# Designing a minibinder against a minor tail protein

This site on a minor tail protein poses a mixed chemical problem. Arginine, lysine and glutamate sit among tyrosine and histidine rings, and much of the surface is loop, with backbone groups available for hydrogen bonding. A binder has to complement the charges and cover the rings without stranding polar atoms away from water.

Target sequence: MTTVKQHKRSYANYLGSLGGTPEEPKNTVAPSITGTAQVGGTLTSNGGTWTGRPTPNLSRVWSAGGVVIVGATGLTYDPIVGDIGKTITVSVTGYSHEGRVTVTSIATTAVIGAE

Starting binder, 87 residues: MSEKEMFKLIKEVFLEVLKEMEEEGGFFDGDEPMSEEEKKEFKEEMTKRVMARLKEILGGNISKDELEIIRMHLASMYQTMEENYWQ

Structure prediction before any mutation:
Amino acid sequence: MTTVKQHKRSYANYLGSLGGTPEEPKNTVAPSITGTAQVGGTLTSNGGTWTGRPTPNLSRVWSAGGVVIVGATGLTYDPIVGDIGKTITVSVTGYSHEGRVTVTSIATTAVIGAE
Amino acid sequence: MSEKEMFKLIKEVFLEVLKEMEEEGGFFDGDEPMSEEEKKEFKEEMTKRVMARLKEILGGNISKDELEIIRMHLASMYQTMEENYWQ
């Protein structure tokens, strides 16, 4: 009785206000990377802390040497041979229907080969 | 058009289409929560209408960058509906 089919309310009015003042996404604690920058290792992203109304969703992309690694959008990244000598960053985008903001982590050390 | 103006436009279009769909009934008739299949059908119809209207306003072709913003906006709207209405 209380959903879209439950509440016979105007969802358009509700979504427009969200019951309060909309707020664009804002990053309050920067994203970071942990793990070993080494072929065969695993780097793990921390998305940071975000505010906004509605609460932002996070997406990410990894970069090597400042160049986006196509398809690398997971919470982790495993460096490859082609990354040797490059630093790794993760760019995290906080987004909602109110906007989006992208913040890039501090870079890792240069990727070293397996051993 | 600036990215900020694009977010505003998509919000206005989304809310306008949603109001129209509420007045038509169908998805919004009845006392029971939407099933997962009904939610999927709603999102498909909603997205179809929003995209058509945005294409008309933006002069036919939607650029790759504009499409990314539209997809982010829609995902956020549907998630907001899921968290606050469809629970």

Every structure and outcome here is computed, so the verdicts reflect predicted interfaces and not measured affinities. Each candidate makes several changes to the current lead, initially the starting binder, and is judged against it. Changes always refer to binder residues.

## Candidate 1

True or false: E23K + G30Y + M77Y is predicted to favor binding. False; it is predicted to disfavor it.

In the binder's third helix, Tyr77 keeps methionine's contact with target His97 and also reaches target Leu15. Nearby, however, binder His73 loses its hydrogen bond to the His97 backbone, and binder Met72 leaves target Arg100. The bulkier ring may disturb its neighbors. Position 23 has no steady contact before or after, while loop residue Tyr30 gives up glycine's faint contacts.

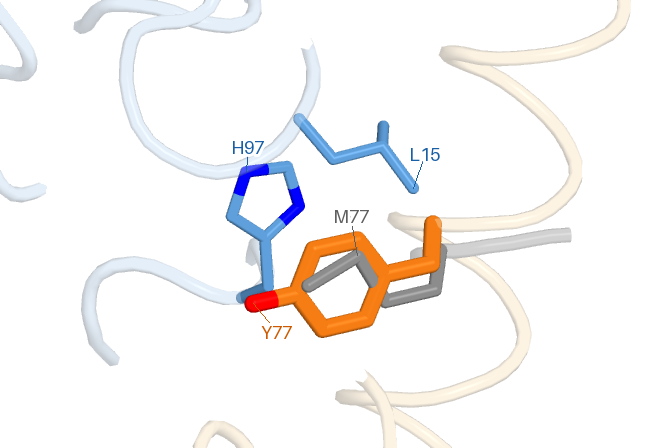
M77Y beside target Leu15 and His97, with the old side chain gray, the new one orange and target residues blue. The close-ups each come from a single predicted structure, whose polar contacts are dashed; the text goes by what most predictions agree on, which may be fewer bonds.

## Candidate 2

Is K11F + G30P + E32L expected to retain less affinity than the current lead? Yes, far less.

The model finds no reliable placement for this binder. Lys11, in the first helix, forms a salt bridge with target Glu98 that phenylalanine cannot make. The other changes fall at loop positions with little target contact, though proline could restrict the loop's shape.

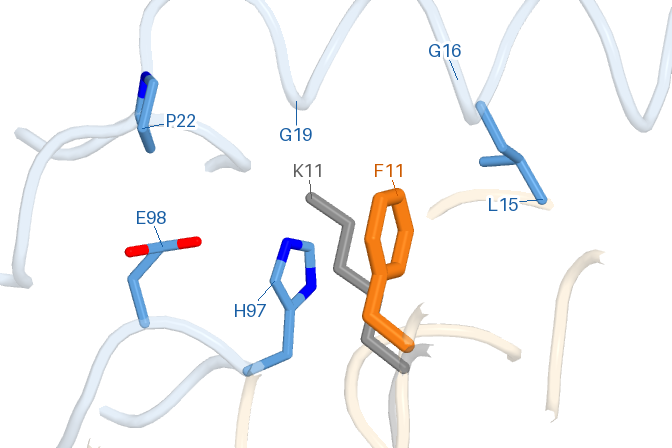
K11F with target Leu15, His97 and Glu98.

## Candidate 3

Does K11R + M72Y + W86I help or hurt predicted binding? It hurts badly, leaving the binder's position uncertain.

Arginine preserves the charge facing target Glu98, and binder Trp86 has no steady contact to lose. In the third helix, Met72 lies against target Tyr95 and Arg100, where a rigid ring might fit less easily than a flexible chain.

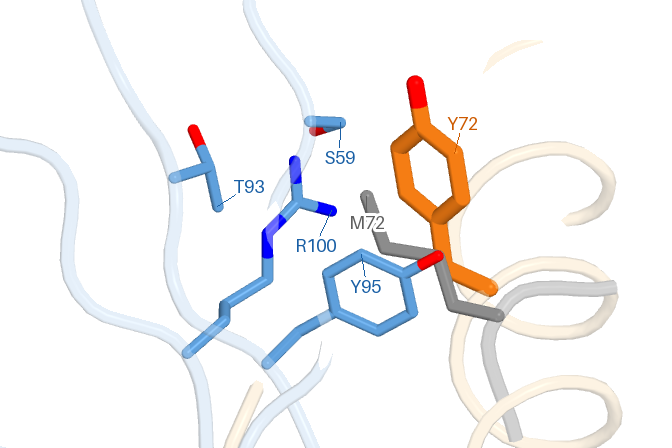
M72Y with target Thr93, Tyr95 and Arg100.

## Candidate 4

True or false: K4N + K11R + F27L should favor binding in the model. False; it strongly disfavors it, and no dependable complex emerges.

Asparagine removes the charge that pairs binder Lys4, in the first helix, with target Glu24. Loop residue Phe27 has no steady target contact. Candidates 2, 3 and 4 all replace binder Lys11, which casts suspicion on that choice, but none changes it alone.

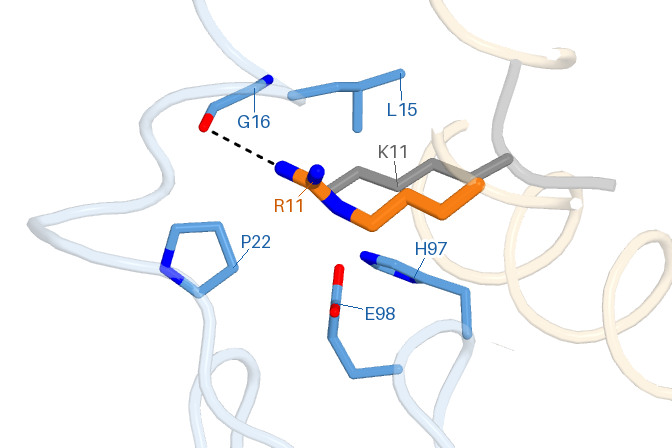
K11R with target Leu15, His97 and Glu98.

## Candidate 5

Does L18V + M34W + H73Y retain less predicted affinity than the current lead? No, it holds more, and all three changes carry forward.

In the first helix, Val18 keeps leucine's contact with target Tyr11 and adds target Tyr14. Loop residue Trp34 rests against target Arg9, where methionine had no steady partner; an indole's electron-rich face suits a cation. Binder Tyr85 also engages Arg9. Binder Tyr73 stays against target His97 without histidine's hydrogen bond to its backbone, and the binder's Lys11 salt bridge disappears. The gains plausibly outweigh these losses.

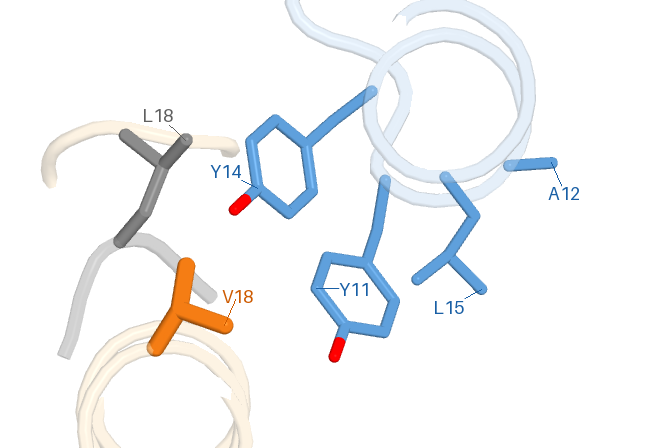
L18V with target Tyr11, Ala12, Tyr14 and Leu15.

## Candidate 6

Does E22H + I69A + M77Q help or hurt the modelled binding? It helps, and this candidate becomes the current lead.

His22, in the first helix, meets target Tyr11 as glutamate did. In the third helix, Ala69 mostly withdraws from target Arg100, while Gln77 keeps target His97 and lets go of target Leu18. Elsewhere, binder Lys11 regains target Glu98 and binder Phe28 meets target Ser10. The changed residues gain no partners themselves, so their contacts do not explain the improvement.

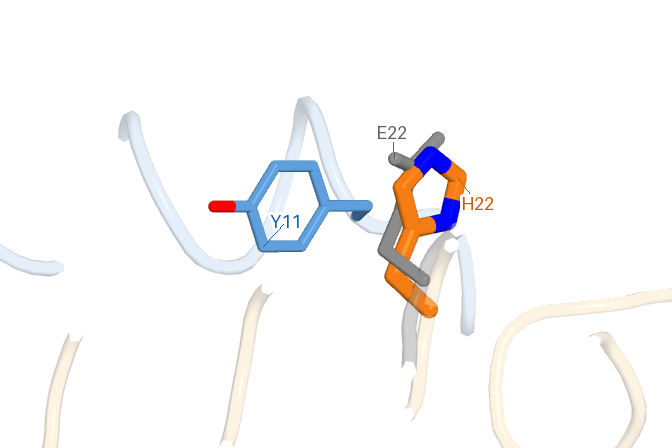
E22H beside target Tyr11.

## Candidate 7

True or false: K19W + S76N + Q87V is expected to favor binding. False; predicted binding falls sharply, with no trustworthy docking.

Ser76, in the third helix, nestles against target Ser96 and His97 and hydrogen-bonds to the His97 backbone. Asparagine may be too large for that spot. Tryptophan also adds bulk where binder Lys19 meets target Tyr11, whereas the terminal Gln87 has no steady partner.

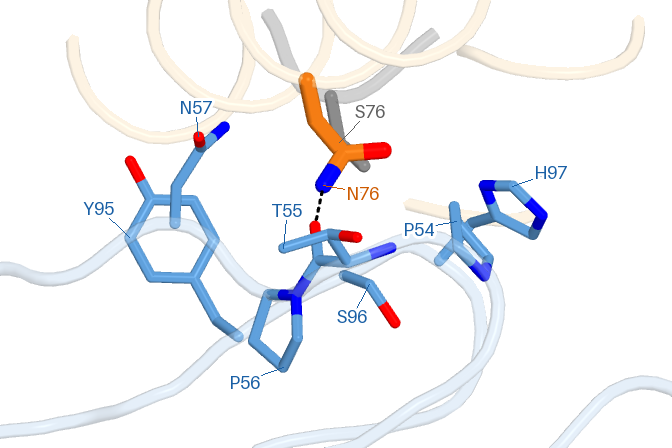
S76N with target Asn57, Tyr95, Ser96 and His97.

## Candidate 8

Is F14Y + E38D + A69T computed to retain less affinity than the current lead? Yes, much less.

The new side chains look reasonable individually. Binder Tyr14, in the first helix, hydrogen-bonds to the target's own Tyr14, and binder Thr69 to target Arg100. Asp38, in the second helix, keeps the salt bridge with target Arg9. However, binder Phe7 shifts off Arg100, and binder Lys11 and Lys19 lose their partners. Added hydrogen bonds may not repay such a rearrangement.

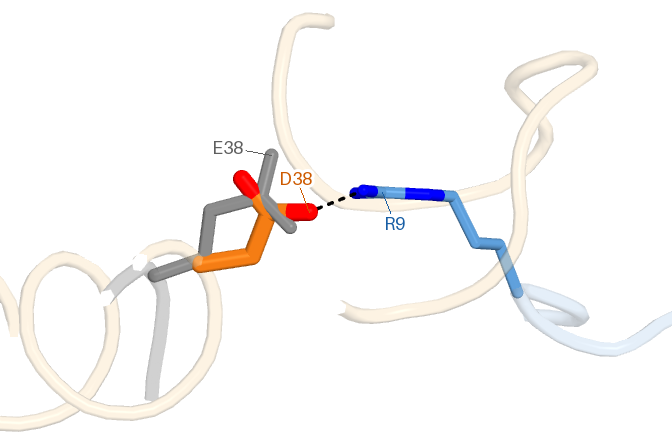
E38D beside target Arg9.

## Candidate 9

Does E32Q + E38D + N84T help or hurt predicted binding? Neither; it comes out about level, and the current lead stays.

Loop position 32 bonds to target Arg9 through its own backbone, which glutamine preserves. Binder Asp38 again pairs with Arg9, and position 84 only grazes target Ser17 either way. This suggests that E38D is not the main trouble in candidate 8.

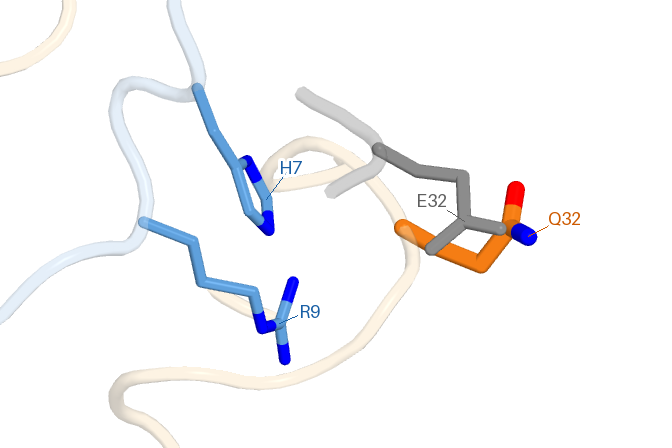
E32Q with target His7 and Arg9.

## Candidate 10

True or false: the prediction for Y85D + W86Q favors binding. False; it heavily disfavors it, and the binder has no clear placement.

Tyr85, at the end of the third helix, lies against target Arg9, Asn13 and Tyr14 and hydrogen-bonds to the backbone of target Arg9 and Ser10. Aspartate has neither its reach nor its ring. Binder Trp86 has no steady target contact, making Y85D the likelier cause.

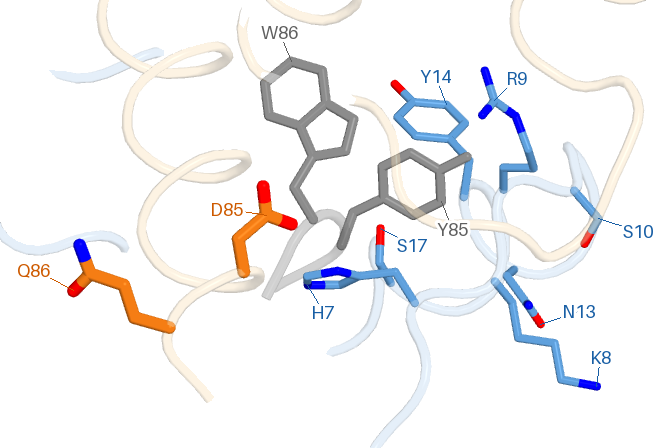
Y85D + W86Q laid onto the earlier design's pose, with target Arg9, Ser10, Asn13 and Tyr14.

## Candidate 11

Would F7L + D31P + E68Y retain less affinity than the current lead in the model? Yes, far less, with no convincing bound arrangement.

Two changes converge on target Arg100. Leucine removes the first-helix ring that covers it and target Gly99, while tyrosine removes its salt bridge with Glu68 in the third helix. Proline may also constrain the loop where binder Asp31 brushes target His7.

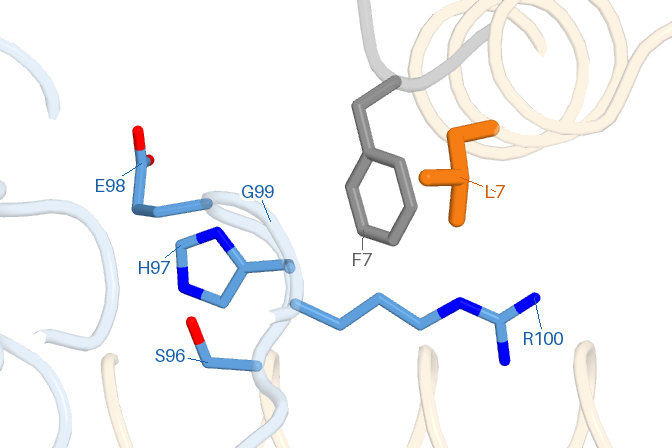
F7L with target His97, Glu98, Gly99 and Arg100.

## Candidate 12

Does E3K + Y73L help or hurt computed binding? It hurts greatly, and the model cannot settle on a complex.

Glu3, in the first helix, forms a salt bridge with target Arg100, so lysine probably turns attraction into repulsion. Leucine simultaneously removes the binder ring lying against target His97. Either could be costly.

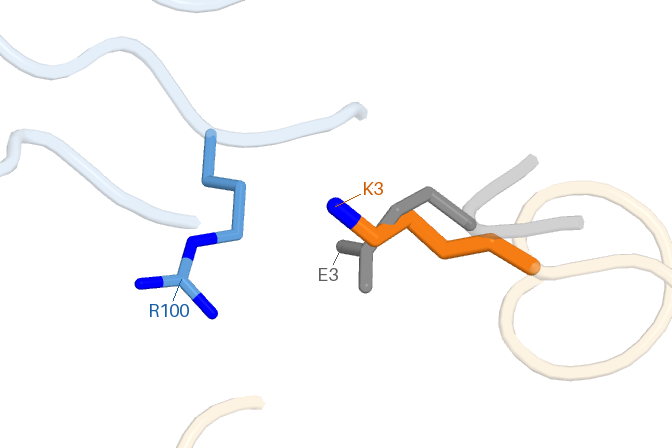
E3K beside target Arg100.

## Candidate 13

True or false: F7R + D29E + E32D is predicted to favor binding. False; the prediction is far poorer, and the docking unreliable.

The loop changes preserve charge at positions whose backbones bond to target Arg9. The more drastic change replaces binder Phe7 with a positive charge beside target Arg100. Together with candidate 11, this hints that the aromatic ring matters.

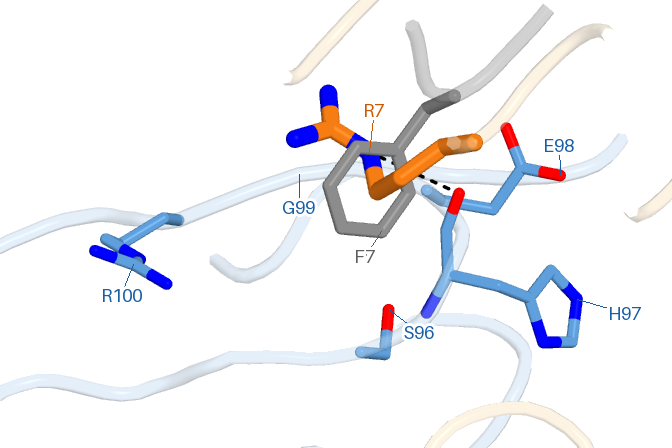
F7R with target His97, Glu98, Gly99 and Arg100.

## Candidate 14

Is H22E + E32W expected to retain less affinity than the current lead? No, it holds more, and both changes carry forward.

The binder shifts on the target. Where His22 only touched target Tyr11, the restored Glu22 hydrogen-bonds to target Ser10 and to the backbone of target Tyr11 and Ala12, while its own backbone bonds to target His7. A carboxylate suits backbone NH groups at the start of a helix. Binder Trp32 lies against target Arg9 and bonds to the backbone of target Lys8, and binder Phe28 joins in at His7 and Arg9. The Lys11 salt bridge is lost again.

Since candidate 6 improved while removing Glu22, glutamate's value may depend on its neighbors and this new pose.

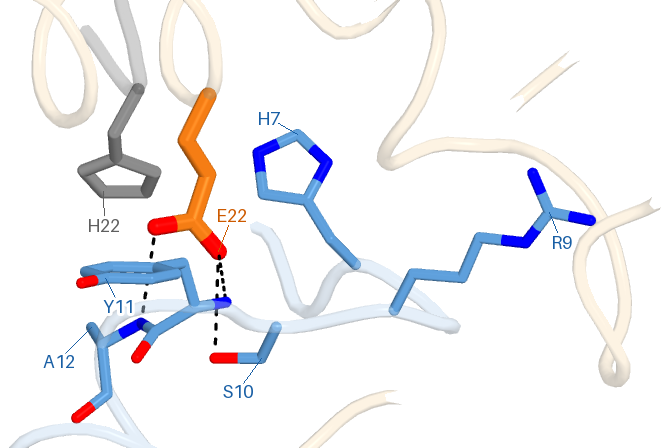
H22E with target His7, Arg9, Ser10, Tyr11 and Ala12.

## Candidate 15

Does V18T + E68D + Y85F help or hurt predicted binding? It hurts considerably.

Binder Thr18 stays against target Tyr11 and adds target Tyr14, but the shorter Asp68 loses the salt bridge with target Arg100. Without a hydroxyl, binder Phe85 loses the bond to the target's Arg9 backbone and moves toward target Asn13 and Ser17. Binder Glu22 also loses its hold on target His7 and its bond to Ser10. Reach and hydrogen bonding may matter even in conservative changes.

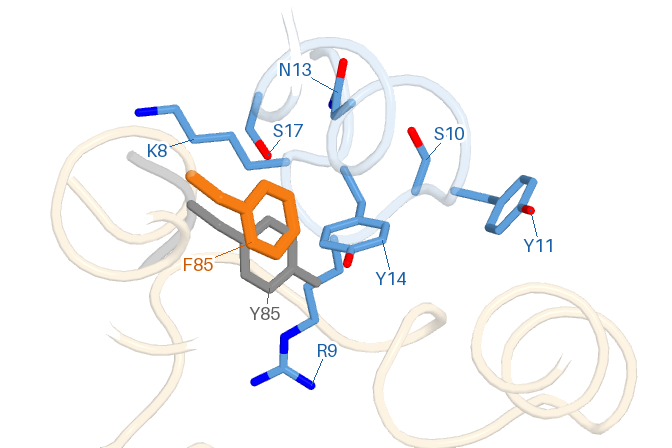
Y85F with target Arg9, Asn13, Tyr14 and Ser17.

## Candidate 16

True or false: V18L + T80Y should favor modelled binding. False; it disfavors it by a wide margin.

Binder Leu18 adds target Leu15 to its Tyr11 contact. In the third helix, Tyr80 presses against target Tyr14, Leu18 and His97, where threonine made only glancing contacts. Yet binder Glu22 and Phe28 both leave target His7. The extra bulk may pry the binder away from that loop.

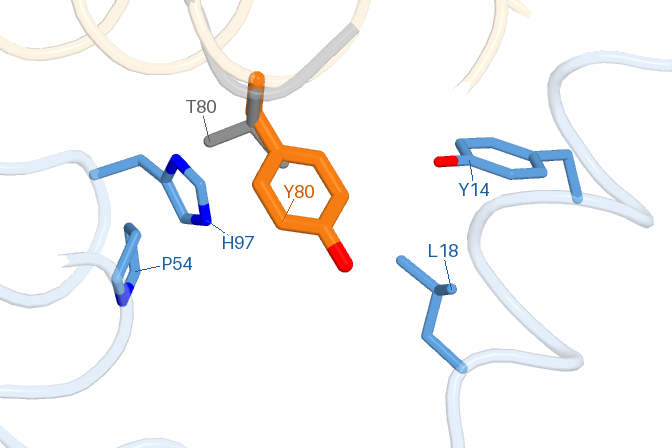
T80Y with target Tyr14, Leu18, Pro54 and His97.

## Candidate 17

Does E23P + F27D retain less computed affinity than the current lead? Yes, much less, and no credible placement remains.

Binder Glu23 only skims target His7, but proline could distort the first helix right beside Glu22. Loop residue Phe27 bonds to target Arg9 through its backbone. Aspartate could do likewise, so the ring may instead support the loop's shape.

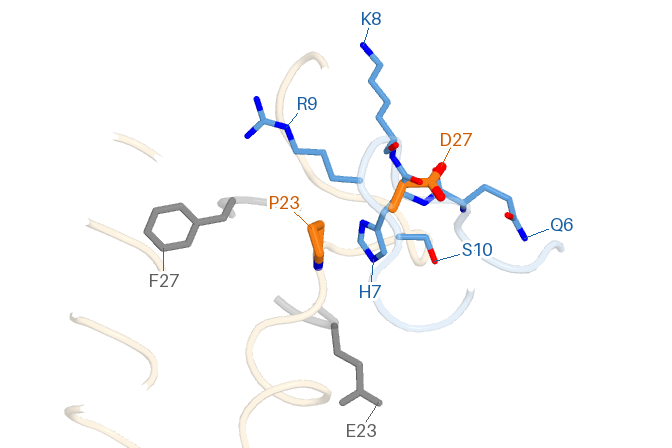
E23P + F27D laid onto the earlier design's pose, with target His7, Lys8, Arg9 and Ser10.

## Candidate 18

Does Q77H + N84I help or hurt expected binding? It hurts.

Both changes lie in the third helix. Binder His77 keeps contact with target His97, while binder Ile84 trades target Tyr14 for target Leu18. The Lys11 salt bridge returns, but binder Glu22 loses target His7 and its bond to Ser10, apparently a poor exchange.

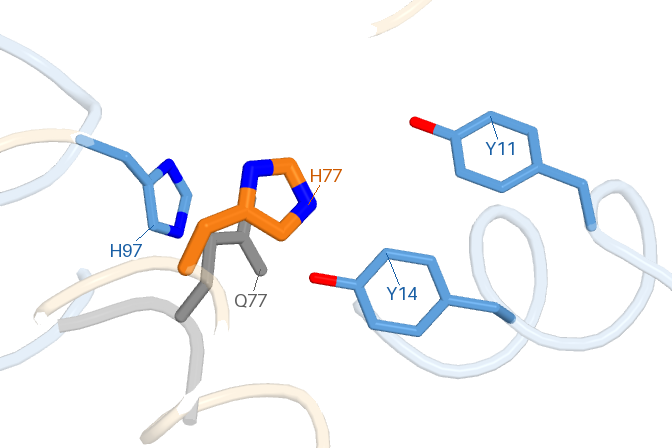
Q77H with target Tyr11, Tyr14 and His97.

## Candidate 19

True or false: G30F + A69Y + Q79E is predicted to favor binding. False; it strongly disfavors it, leaving the complex ill-defined.

Binder Gly30 bonds to target Arg9 through its backbone, possibly in a shape that phenylalanine resists. Binder Tyr69 could crowd target Arg100, and Glu79 lacks the amide with which glutamine hydrogen-bonds to target Asn57. Their effects cannot be separated.

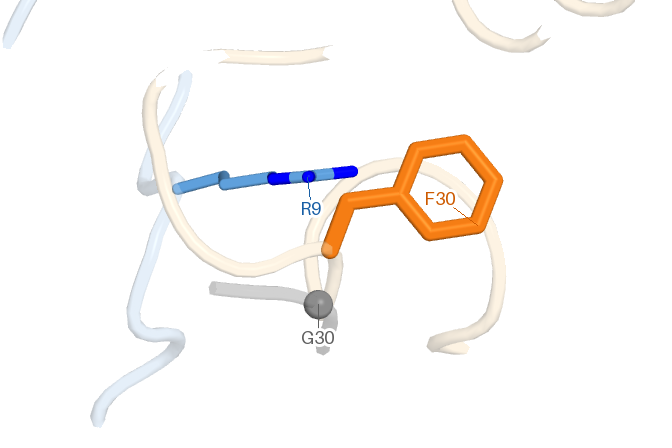
G30F laid onto the earlier design's pose, beside target Arg9.

## What this target wants

Candidate 14 is the best design, with a confidently modelled interface and far better predicted binding than the start. Its net changes are L18V + E32W + M34W + I69A + H73Y + M77Q.

Final sequence: MSEKEMFKLIKEVFLEVVKEMEEEGGFFDGDWPWSEEEKKEFKEEMTKRVMARLKEILGGNISKDELEAIRMYLASQYQTMEENYWQ

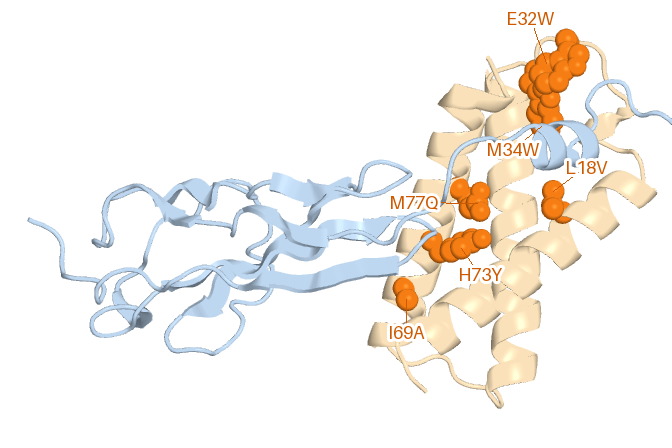
The whole final complex, target pale blue and binder pale orange, with side chains that differ from the start as orange spheres.

The predictions favor surrounding both target arginines with acids and aromatic rings. Arg9 meets binder Phe28, Trp32, Trp34, Tyr85 and Glu38, along with the loop's backbone. Arg100 meets binder Phe7, Glu3, Asp65 and Glu68. Aspartate appears acceptable at position 38, whereas position 68 seems to need glutamate's reach.

Between these sites, the predictions favor binder Glu22 bonding to the target's Ser10–Ala12 stretch, compact Val18 against target Tyr11, and a hydroxyl on the ring at position 85. Around target His97 they favor binder Tyr73, Gln77 and a small hydrogen-bonding Ser76, with flexible Met72 against target Tyr95 and Gln79 bonding to target Asn57.

They argue against positive charge near target Arg100, prolines at binder positions 23, 30 and 31, and added bulk at 30, 69, 72, 76 and 80. Because changes always come in groups, these are inferences about individual positions. Above all, the predictions favor preserving the hold on the target's His7–Ala12 stretch over collecting extra contacts elsewhere.